# Fitting a minibinder to a Bacillus 3-oxoacyl-ACP synthase

How does a small protein grip a surface where greasy side chains lie among charged and polar ones? It has to cover the nonpolar patches while leaving the polar groups either a partner or access to water. That is the problem at this site on 3-oxoacyl-ACP synthase from Bacillus, and the candidate is a helical minibinder of 93 residues.

Target sequence: MIQEQTKIPRPILTQDAKERIENKLLISYLGEEEVLLTYYKDGYLYKNYITVADINPLNKTITCTDVVFHNQRMFKFGDVVEVE

Starting binder: NKYDRLEKEFEKAAKFVKFSPESKKGYKIFLEALKNPSISSKTFRKNSKALASLYYAVKKSKKYSKLGSSLLKFLKKNASKSDMKAFIRLLFQ

Structure prediction before any mutation:
């Protein structure tokens, strides 16, 4: 029997969770603080340590610098599930 | 002044991008802040919609969209964190 990682539906966030995530992303952006970003993509949750380098309210994205690899990645604000 | 280059870039953007009256108001406030790099909480809060209008005007222009990030960087360095937090939330409306 082959066991595979099962896809999950997109998590539904409470308004309180959305506000906490927004606050933590803003703190990272304003204070250049590292955070653990959890995001949803294609049925799975992923985690990366990042700092928020830029925001784009027009496109509703954030640009992050990966703490380990130092590359920049862009995330849709709506794909962020948790910030620690 | 260390913001002379940024001021010149915004002058180029102002000639290319046709600013609305609200964006022109934001542009005037921003230029004054660049000359003595600071912005008081009173001025920032009173003019945050005008500054947001300026942000979107340059951000929508593909040629000058990086100036939107430069505007945010200036405000991040020169305004209080609480005012900047409120401003970013205004941008997301």
């Amino acid at each position: 029997m082959i066991q595979e990682q099962t896809k999950i539906p997109r998590p539904i966030l409470t308004q309180d969770a959305k506000e906490r995530i927004e606050n933590k992303l803003l703190i990272s952006y304003l204070g250049e603080e590292e955070v653990l970003l959890t995001y949803y993509k294609d049925g799975y949750l992923y985690k990366n340590y990042i700092t928020v380098a830029d925001i784009n309210p027009l496109n509703k994205t954030i640009t992050c610098t990966d703490v380990v690899f130092h590359n920049q990645r862009m995330f849709k604000f709506g794909d962020v599930v948790e910030v620690e | 002044n260390k913001y002379d280059r940024l001021e010149k870039e915004f002058e180029k953007a102002a000639k290319f991008v046709k600013f609305s009256p609200e964006s022109k108001k934001g542009y005037k406030i921003f230029l004054e802040a660049l000359k003595n790099p600071s912005i008081s909480s009173k001025t920032f809060r009173k003019n945050s919609k005008a500054l947001a209008s300026l942000y979107y005007a340059v951000k929508k222009s593909k040629k000058y969209s990086k100036l939107g990030s430069s505007l945010l960087k200036f405000l991040k360095k020169n305004a209080s964190k609480s005012d900047m937090k409120a401003f970013i939330r205004l941008l997301f409306q």

Every structure and binding outcome here is predicted by computation, and none is measured.

On the target, a helix presents L26, Y29 and L30, with E22, N23 and E32 nearby. A neighbouring stretch of strand and loop carries D54, I55, N56, P57 and L58, and F77 adds an aromatic surface. The binder faces the site with helices 3, 4 and 5. Each step makes one or two swaps in the template, the best design up to that point, and is judged against it.

## Step 1: Y56R and K85M

Together, Y56R and K85M give a better predicted binder. On helix 5, M85 gives up lysine's hydrogen bond to target N23 but lies against target L30 as well as L26. On helix 3, R56 rests on target L58, as tyrosine did. An uncharged chain plausibly suits the leucines, though the credit cannot be divided. Both swaps enter the template.

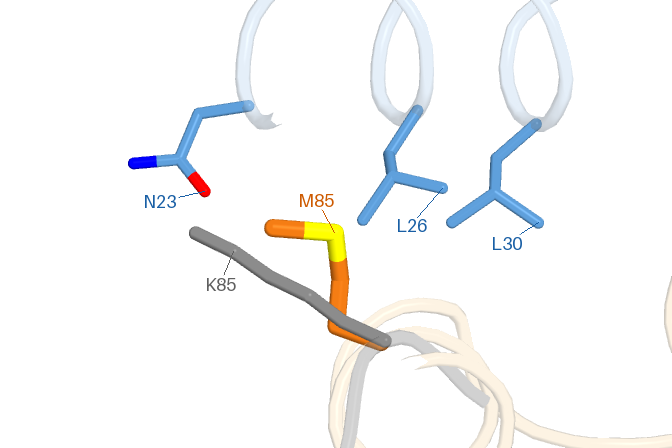
K85M beside target N23, L26 and L30, with the old side chain gray, the new one orange and target residues blue. The close-ups each come from a single predicted structure, whose polar contacts are dashed; the description keeps to bonds found in a majority of the models.

## Step 2: Y55R and L72I

With Y55R and L72I, the design is far less likely to bind, by the model, and cannot be placed reliably. In the template, Y55 on helix 3 covers target P57 and L58, while L72 on helix 4 grazes target Y29, D54 and I55. Losing a flat ring or branching the helix 4 side chain could each spoil the fit. Neither swap is kept.

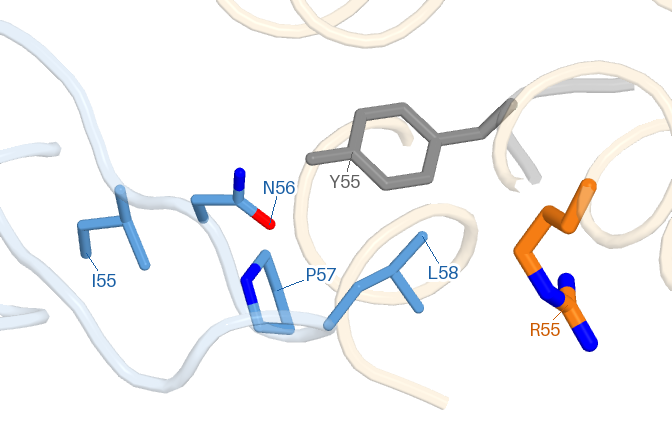
Y55R near target I55, N56, P57 and L58, with the variant laid onto the template's pose.

## Step 3: L91R and F92S

L91R with F92S makes a much poorer predicted binder, with no dependable placement. Both original residues, on helix 5, meet target P57, and F92 also reaches target K60 and F77. A charge and a small hydroxyl probably leave this largely nonpolar patch badly covered. The template stands.

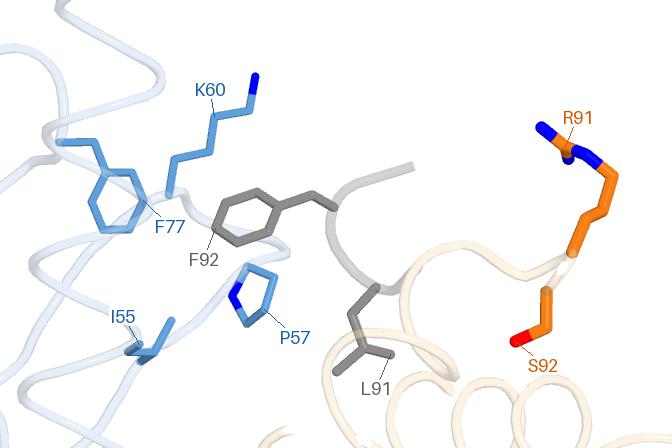
F92S and L91R near target I55, P57, K60 and F77, with the variant laid onto the template's pose.

## Step 4: L72R and L91M

The model finds binding far less likely after L72R and L91M, and settles on no clear arrangement. Methionine preserves the greasy character that L91 offers target P57, whereas arginine brings a charge near target Y29 and I55. L72R looks more disruptive, but the pair cannot prove it. Both are dropped.

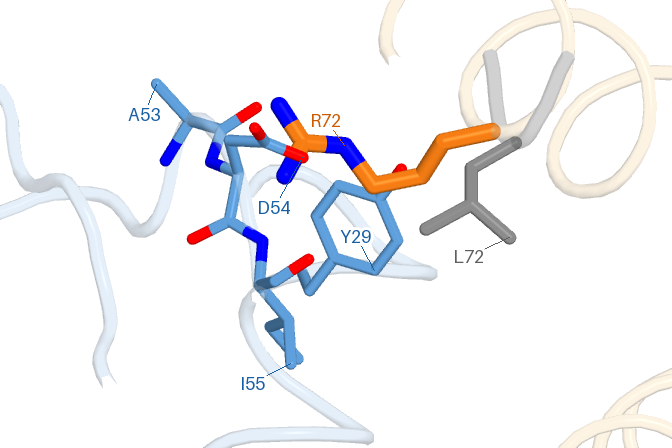
L72R near target Y29, A53, D54 and I55, with the variant laid onto the template's pose.

## Step 5: K73R

K73R leaves the predicted binder about as good as before. Either side chain at this helix 4 position only brushes target Y29, so exchanging one positive charge for another probably alters little. The template keeps lysine.

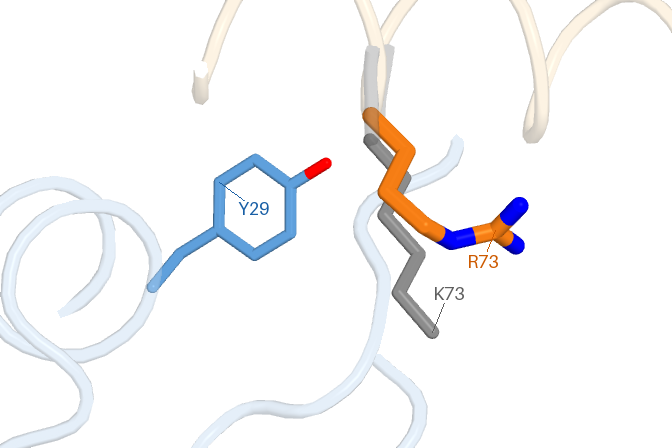
K73R beside target Y29.

## Step 6: L72A

L72A alone yields a far poorer predicted binder. Leucine skims target Y29, D54 and I55, but alanine skims only Y29. Elsewhere, binder Y55 loses target L58 and binder F92 gains target I55. Such light contacts hardly explain so large a drop; leucine may also brace the binder's helices. It stays.

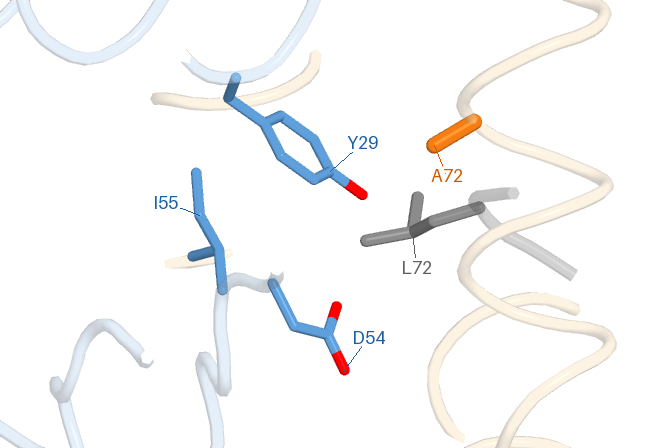
L72A with target Y29, D54 and I55.

## Step 7: Y55Q and L91I

Combining Y55Q and L91I makes binding much less likely, by the model, and leaves the pose uncertain. Both positions normally touch target P57. Glutamine lacks tyrosine's broad face, and isoleucine branches closer to the backbone than leucine, so either might loosen the hold on the proline. Both are discarded.

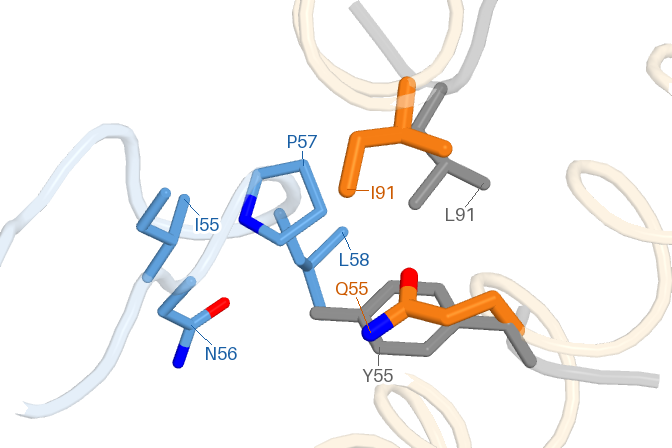
Y55Q and L91I, shown with target I55, N56, P57 and L58.

## Step 8: K73L and K81R

After K73L and K81R, the design is about as likely to bind, by the model. L73 remains at the fringe of target Y29. On helix 5, R81 keeps lysine's contact with target L30 and adds a hydrogen bond to the backbone of target I27. That bond brings no evident gain, perhaps because water serves as well. The template is unchanged.

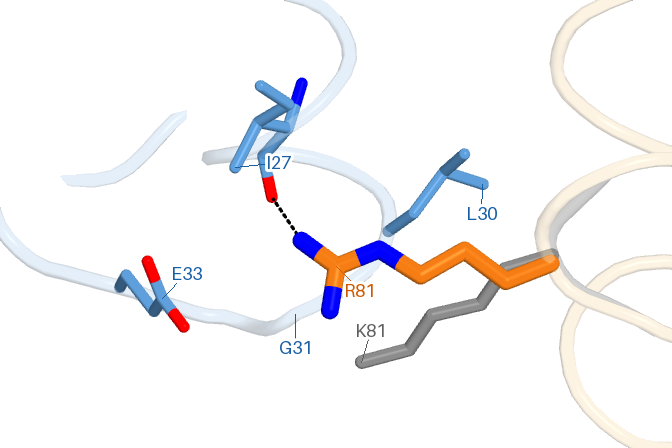
K81R among target I27, L30, G31 and E33.

## Step 9: I88P

I88P produces a poorer predicted binder. Isoleucine on helix 5 sits against target L26 and Y29; proline meets E22 and L26, and the pose shifts. Binder Y55 and K59 leave target L58, and binder S69 loses its hydrogen bond to target D54. New contacts, including a salt bridge from binder K59 to D54, do not compensate. Proline lacks a backbone NH and probably distorts the helix. I88 remains.

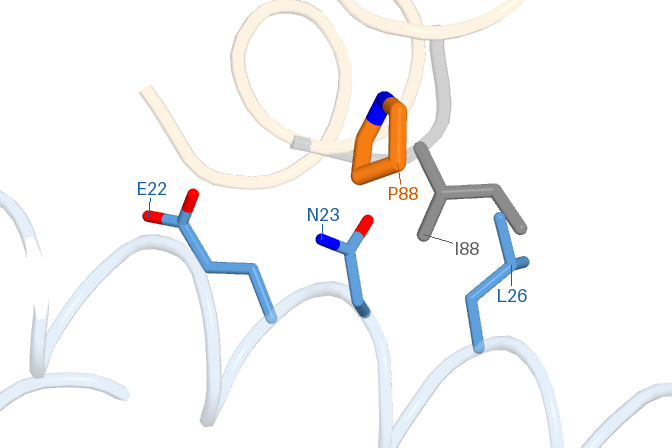
I88P near target E22, N23 and L26, with the old binder laid onto the new pose.

## Step 10: R56V and M85I

R56V plus M85I is neither a clearly better nor a clearly poorer predicted binder. V56 still touches target L58, and I85 still spans target L26 and L30. These contacts seem to need hydrocarbon more than one exact shape. Neither swap is adopted.

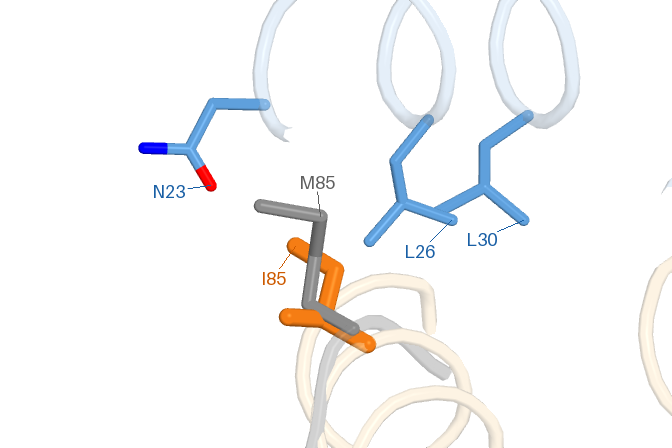
M85I beside target N23, L26 and L30.

## Step 11: R56H and K76V

R56H and K76V leave a far poorer predicted binder, whose position is unresolved. In the template, K76 on helix 4 lies along target Y29 and L30, hydrogen-bonds to the Y29 backbone and forms a salt bridge with target E32. Valine can supply neither polar interaction. That is the likelier cause, although histidine facing target L58 may contribute. The template holds.

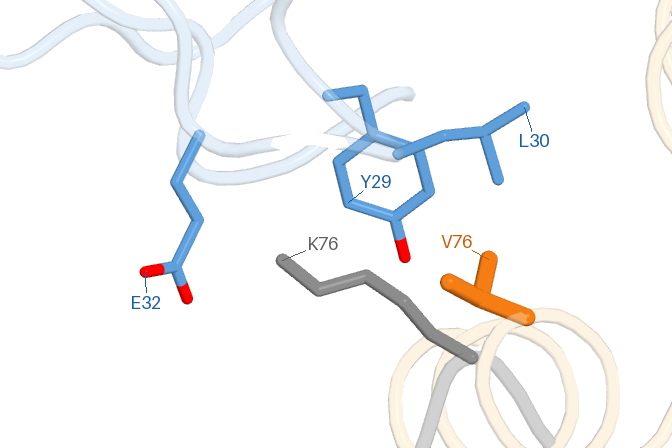
K76V with target Y29, L30 and E32.

## Step 12: K60T and R89K

With K60T and R89K, the design is more likely to bind, by the model. On helix 3, binder K60 has no lasting target contact, and threonine just reaches target L58. On helix 5, K89 preserves arginine's hydrogen bond to target N23 and also leans on target L26. Lysine may serve both neighbours well, but its share of the gain is unknown. Both swaps join the template.

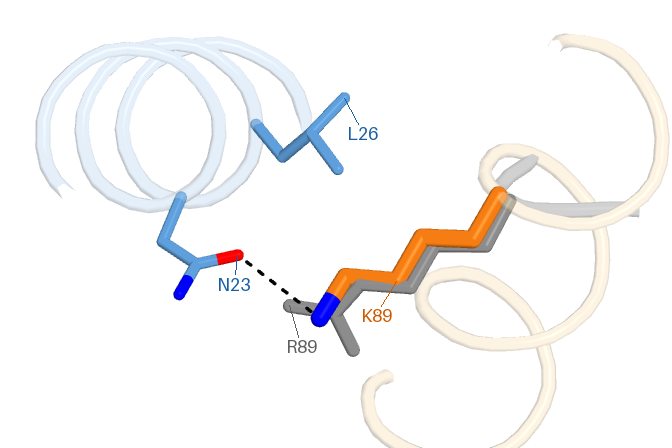
R89K beside target N23 and L26.

## Step 13: F92M

F92M gives a far better predicted binder. Methionine retains target P57 and F77 and exchanges target K60 for E22, while binder I88 now reaches P57 too. A flexible nonpolar chain may settle into this space more easily than a rigid ring, letting helix 5 sit more snugly. This single swap earns the credit and is carried forward.

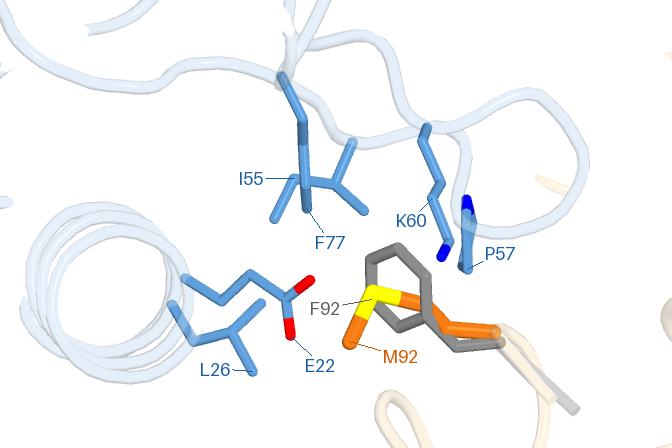
F92M among target E22, L26, I55, P57, K60 and F77.

## Step 14: Y55H and M85Y

Binding becomes far less likely, by the model, with Y55H and M85Y. The smaller, more polar histidine only grazes target P57 and L58. Y85 keeps target L26, trades I27 for L30 and hydrogen-bonds to N23, while binder K81 loses L30. Weaker cover of P57 and L58 is a plausible cause, but this pair alone cannot establish it. Neither swap survives.

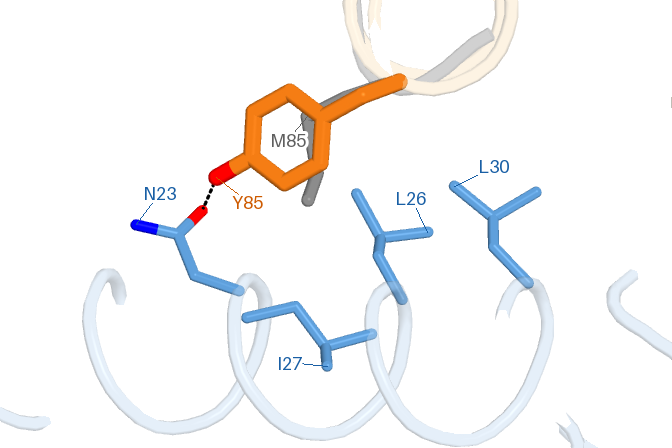
M85Y, from the paired swap, with target N23, L26, I27 and L30.

## Step 15: K76P and K89N

K76P with K89N is a much poorer predicted binder, and no trustworthy pose emerges. Proline removes the charge that pairs with target E32 and may bend helix 4. Asparagine may be too short to reach target N23 and L26 as K89 does. Both lysines stay.

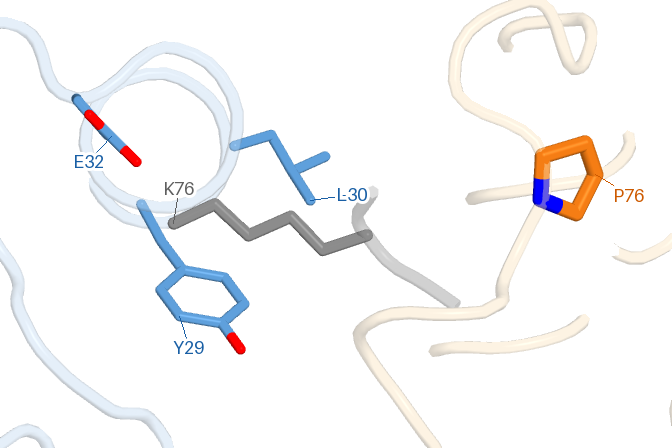
K76P near target Y29, L30 and E32, with the variant laid onto the template's pose.

## Step 16: Y55V and K89R

Y55V and K89R make the design far less likely to bind, by the model. Valine holds no consistent contact where tyrosine covered target P57 and L58, and binder K59 loses target N56. R89 still bonds to target N23 but leaves L26. Since earlier templates tolerate that arginine, the short valine is the stronger suspect. Both swaps are set aside.

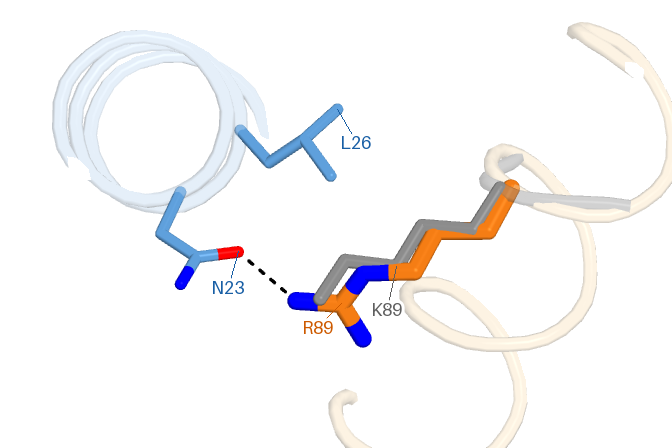
K89R beside target N23 and L26.

## Step 17: M85Y

On its own, M85Y gives a predicted binder on a par with the template. Tyrosine again gains target N23 and L30 while giving up I27, and binder K81 again loses L30, so the changes may roughly cancel. This points to Y55H as the source of the large loss in step 14. The template retains methionine.

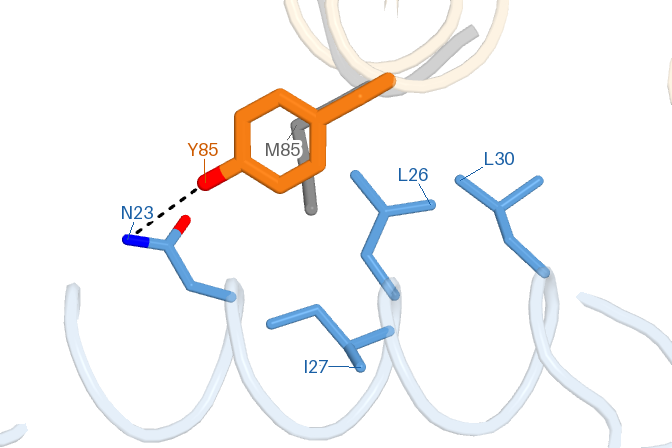
M85Y alone, with target N23, L26, I27 and L30.

## Step 18: R56L and K81Y

The design carrying R56L and K81Y is a poorer predicted binder. L56 still meets target L58, and Y81 still meets target L30. Elsewhere, binder K59 loses target N56, and binder M85 moves from target I27 to L30. These small rearrangements do not clearly explain the decline. Neither swap is taken up.

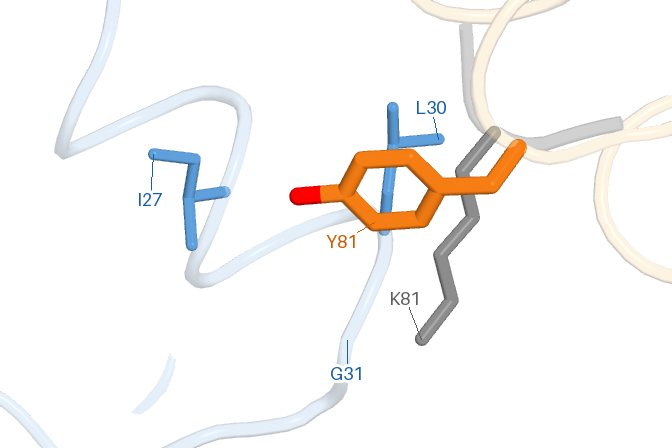
K81Y near target I27, L30 and G31.

## Step 19: K59R and L72Y

By the model, K59R and L72Y make binding much less likely. On helix 3, R59 keeps target L58 but loses N56. Y72 presses on target Y29 and P57, which leucine only skims, while binder S69 loses its bond to target D54 and binder I88 loses P57. The ring may crowd its neighbours, though its effect is not isolated. Both are rejected.

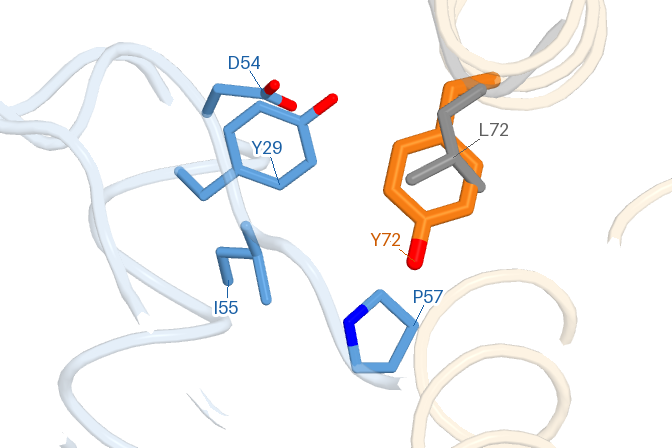
L72Y among target Y29, D54, I55 and P57.

## The design after these steps

The best design overall comes from step 13 and carries Y56R, K60T, K85M, R89K and F92M. It is a far better predicted binder than the start, with a confidently modelled interface.

Final binder: NKYDRLEKEFEKAAKFVKFSPESKKGYKIFLEALKNPSISSKTFRKNSKALASLYRAVKTSKKYSKLGSSLLKFLKKNASKSDMMAFIKLLMQ

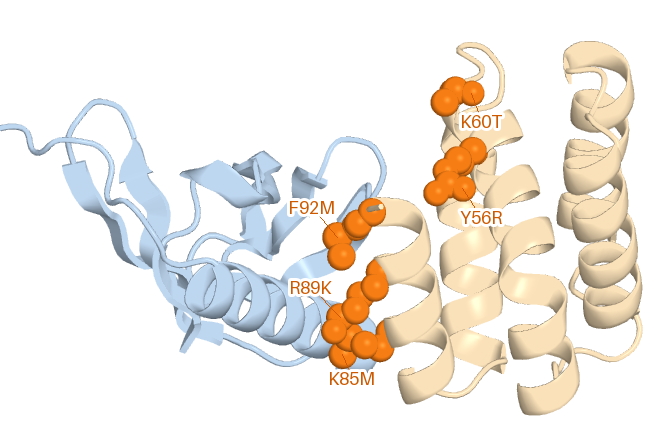
The whole final complex, with the target pale blue, the binder pale orange and side chains that differ from the start as orange spheres.

## What this target wants from a binder

The predictions favor nonpolar cover around target P57 and L58, supplied by binder Y55, L91 and M92. Methionine over phenylalanine at 92 is the clearest single gain. Every design lacking Y55 or L91 fares far worse, although always with a second swap present. Leucine is favored at 72 despite its light contact.

Along the target's helix, the predictions favor hydrophobic side chains at binder 84, 85 and 88, with methionine, isoleucine or tyrosine all accommodated at 85. The polar anchors are binder K76 to target E32 and the Y29 backbone, S69 to target D54, and K89 to target N23. Binder position 73 appears permissive.

The modelled outcomes argue against proline in the contacting helices, shrinking L72, replacing the Y55 ring and removing the charge at 76. They also show that an added hydrogen bond need not make a better predicted binder.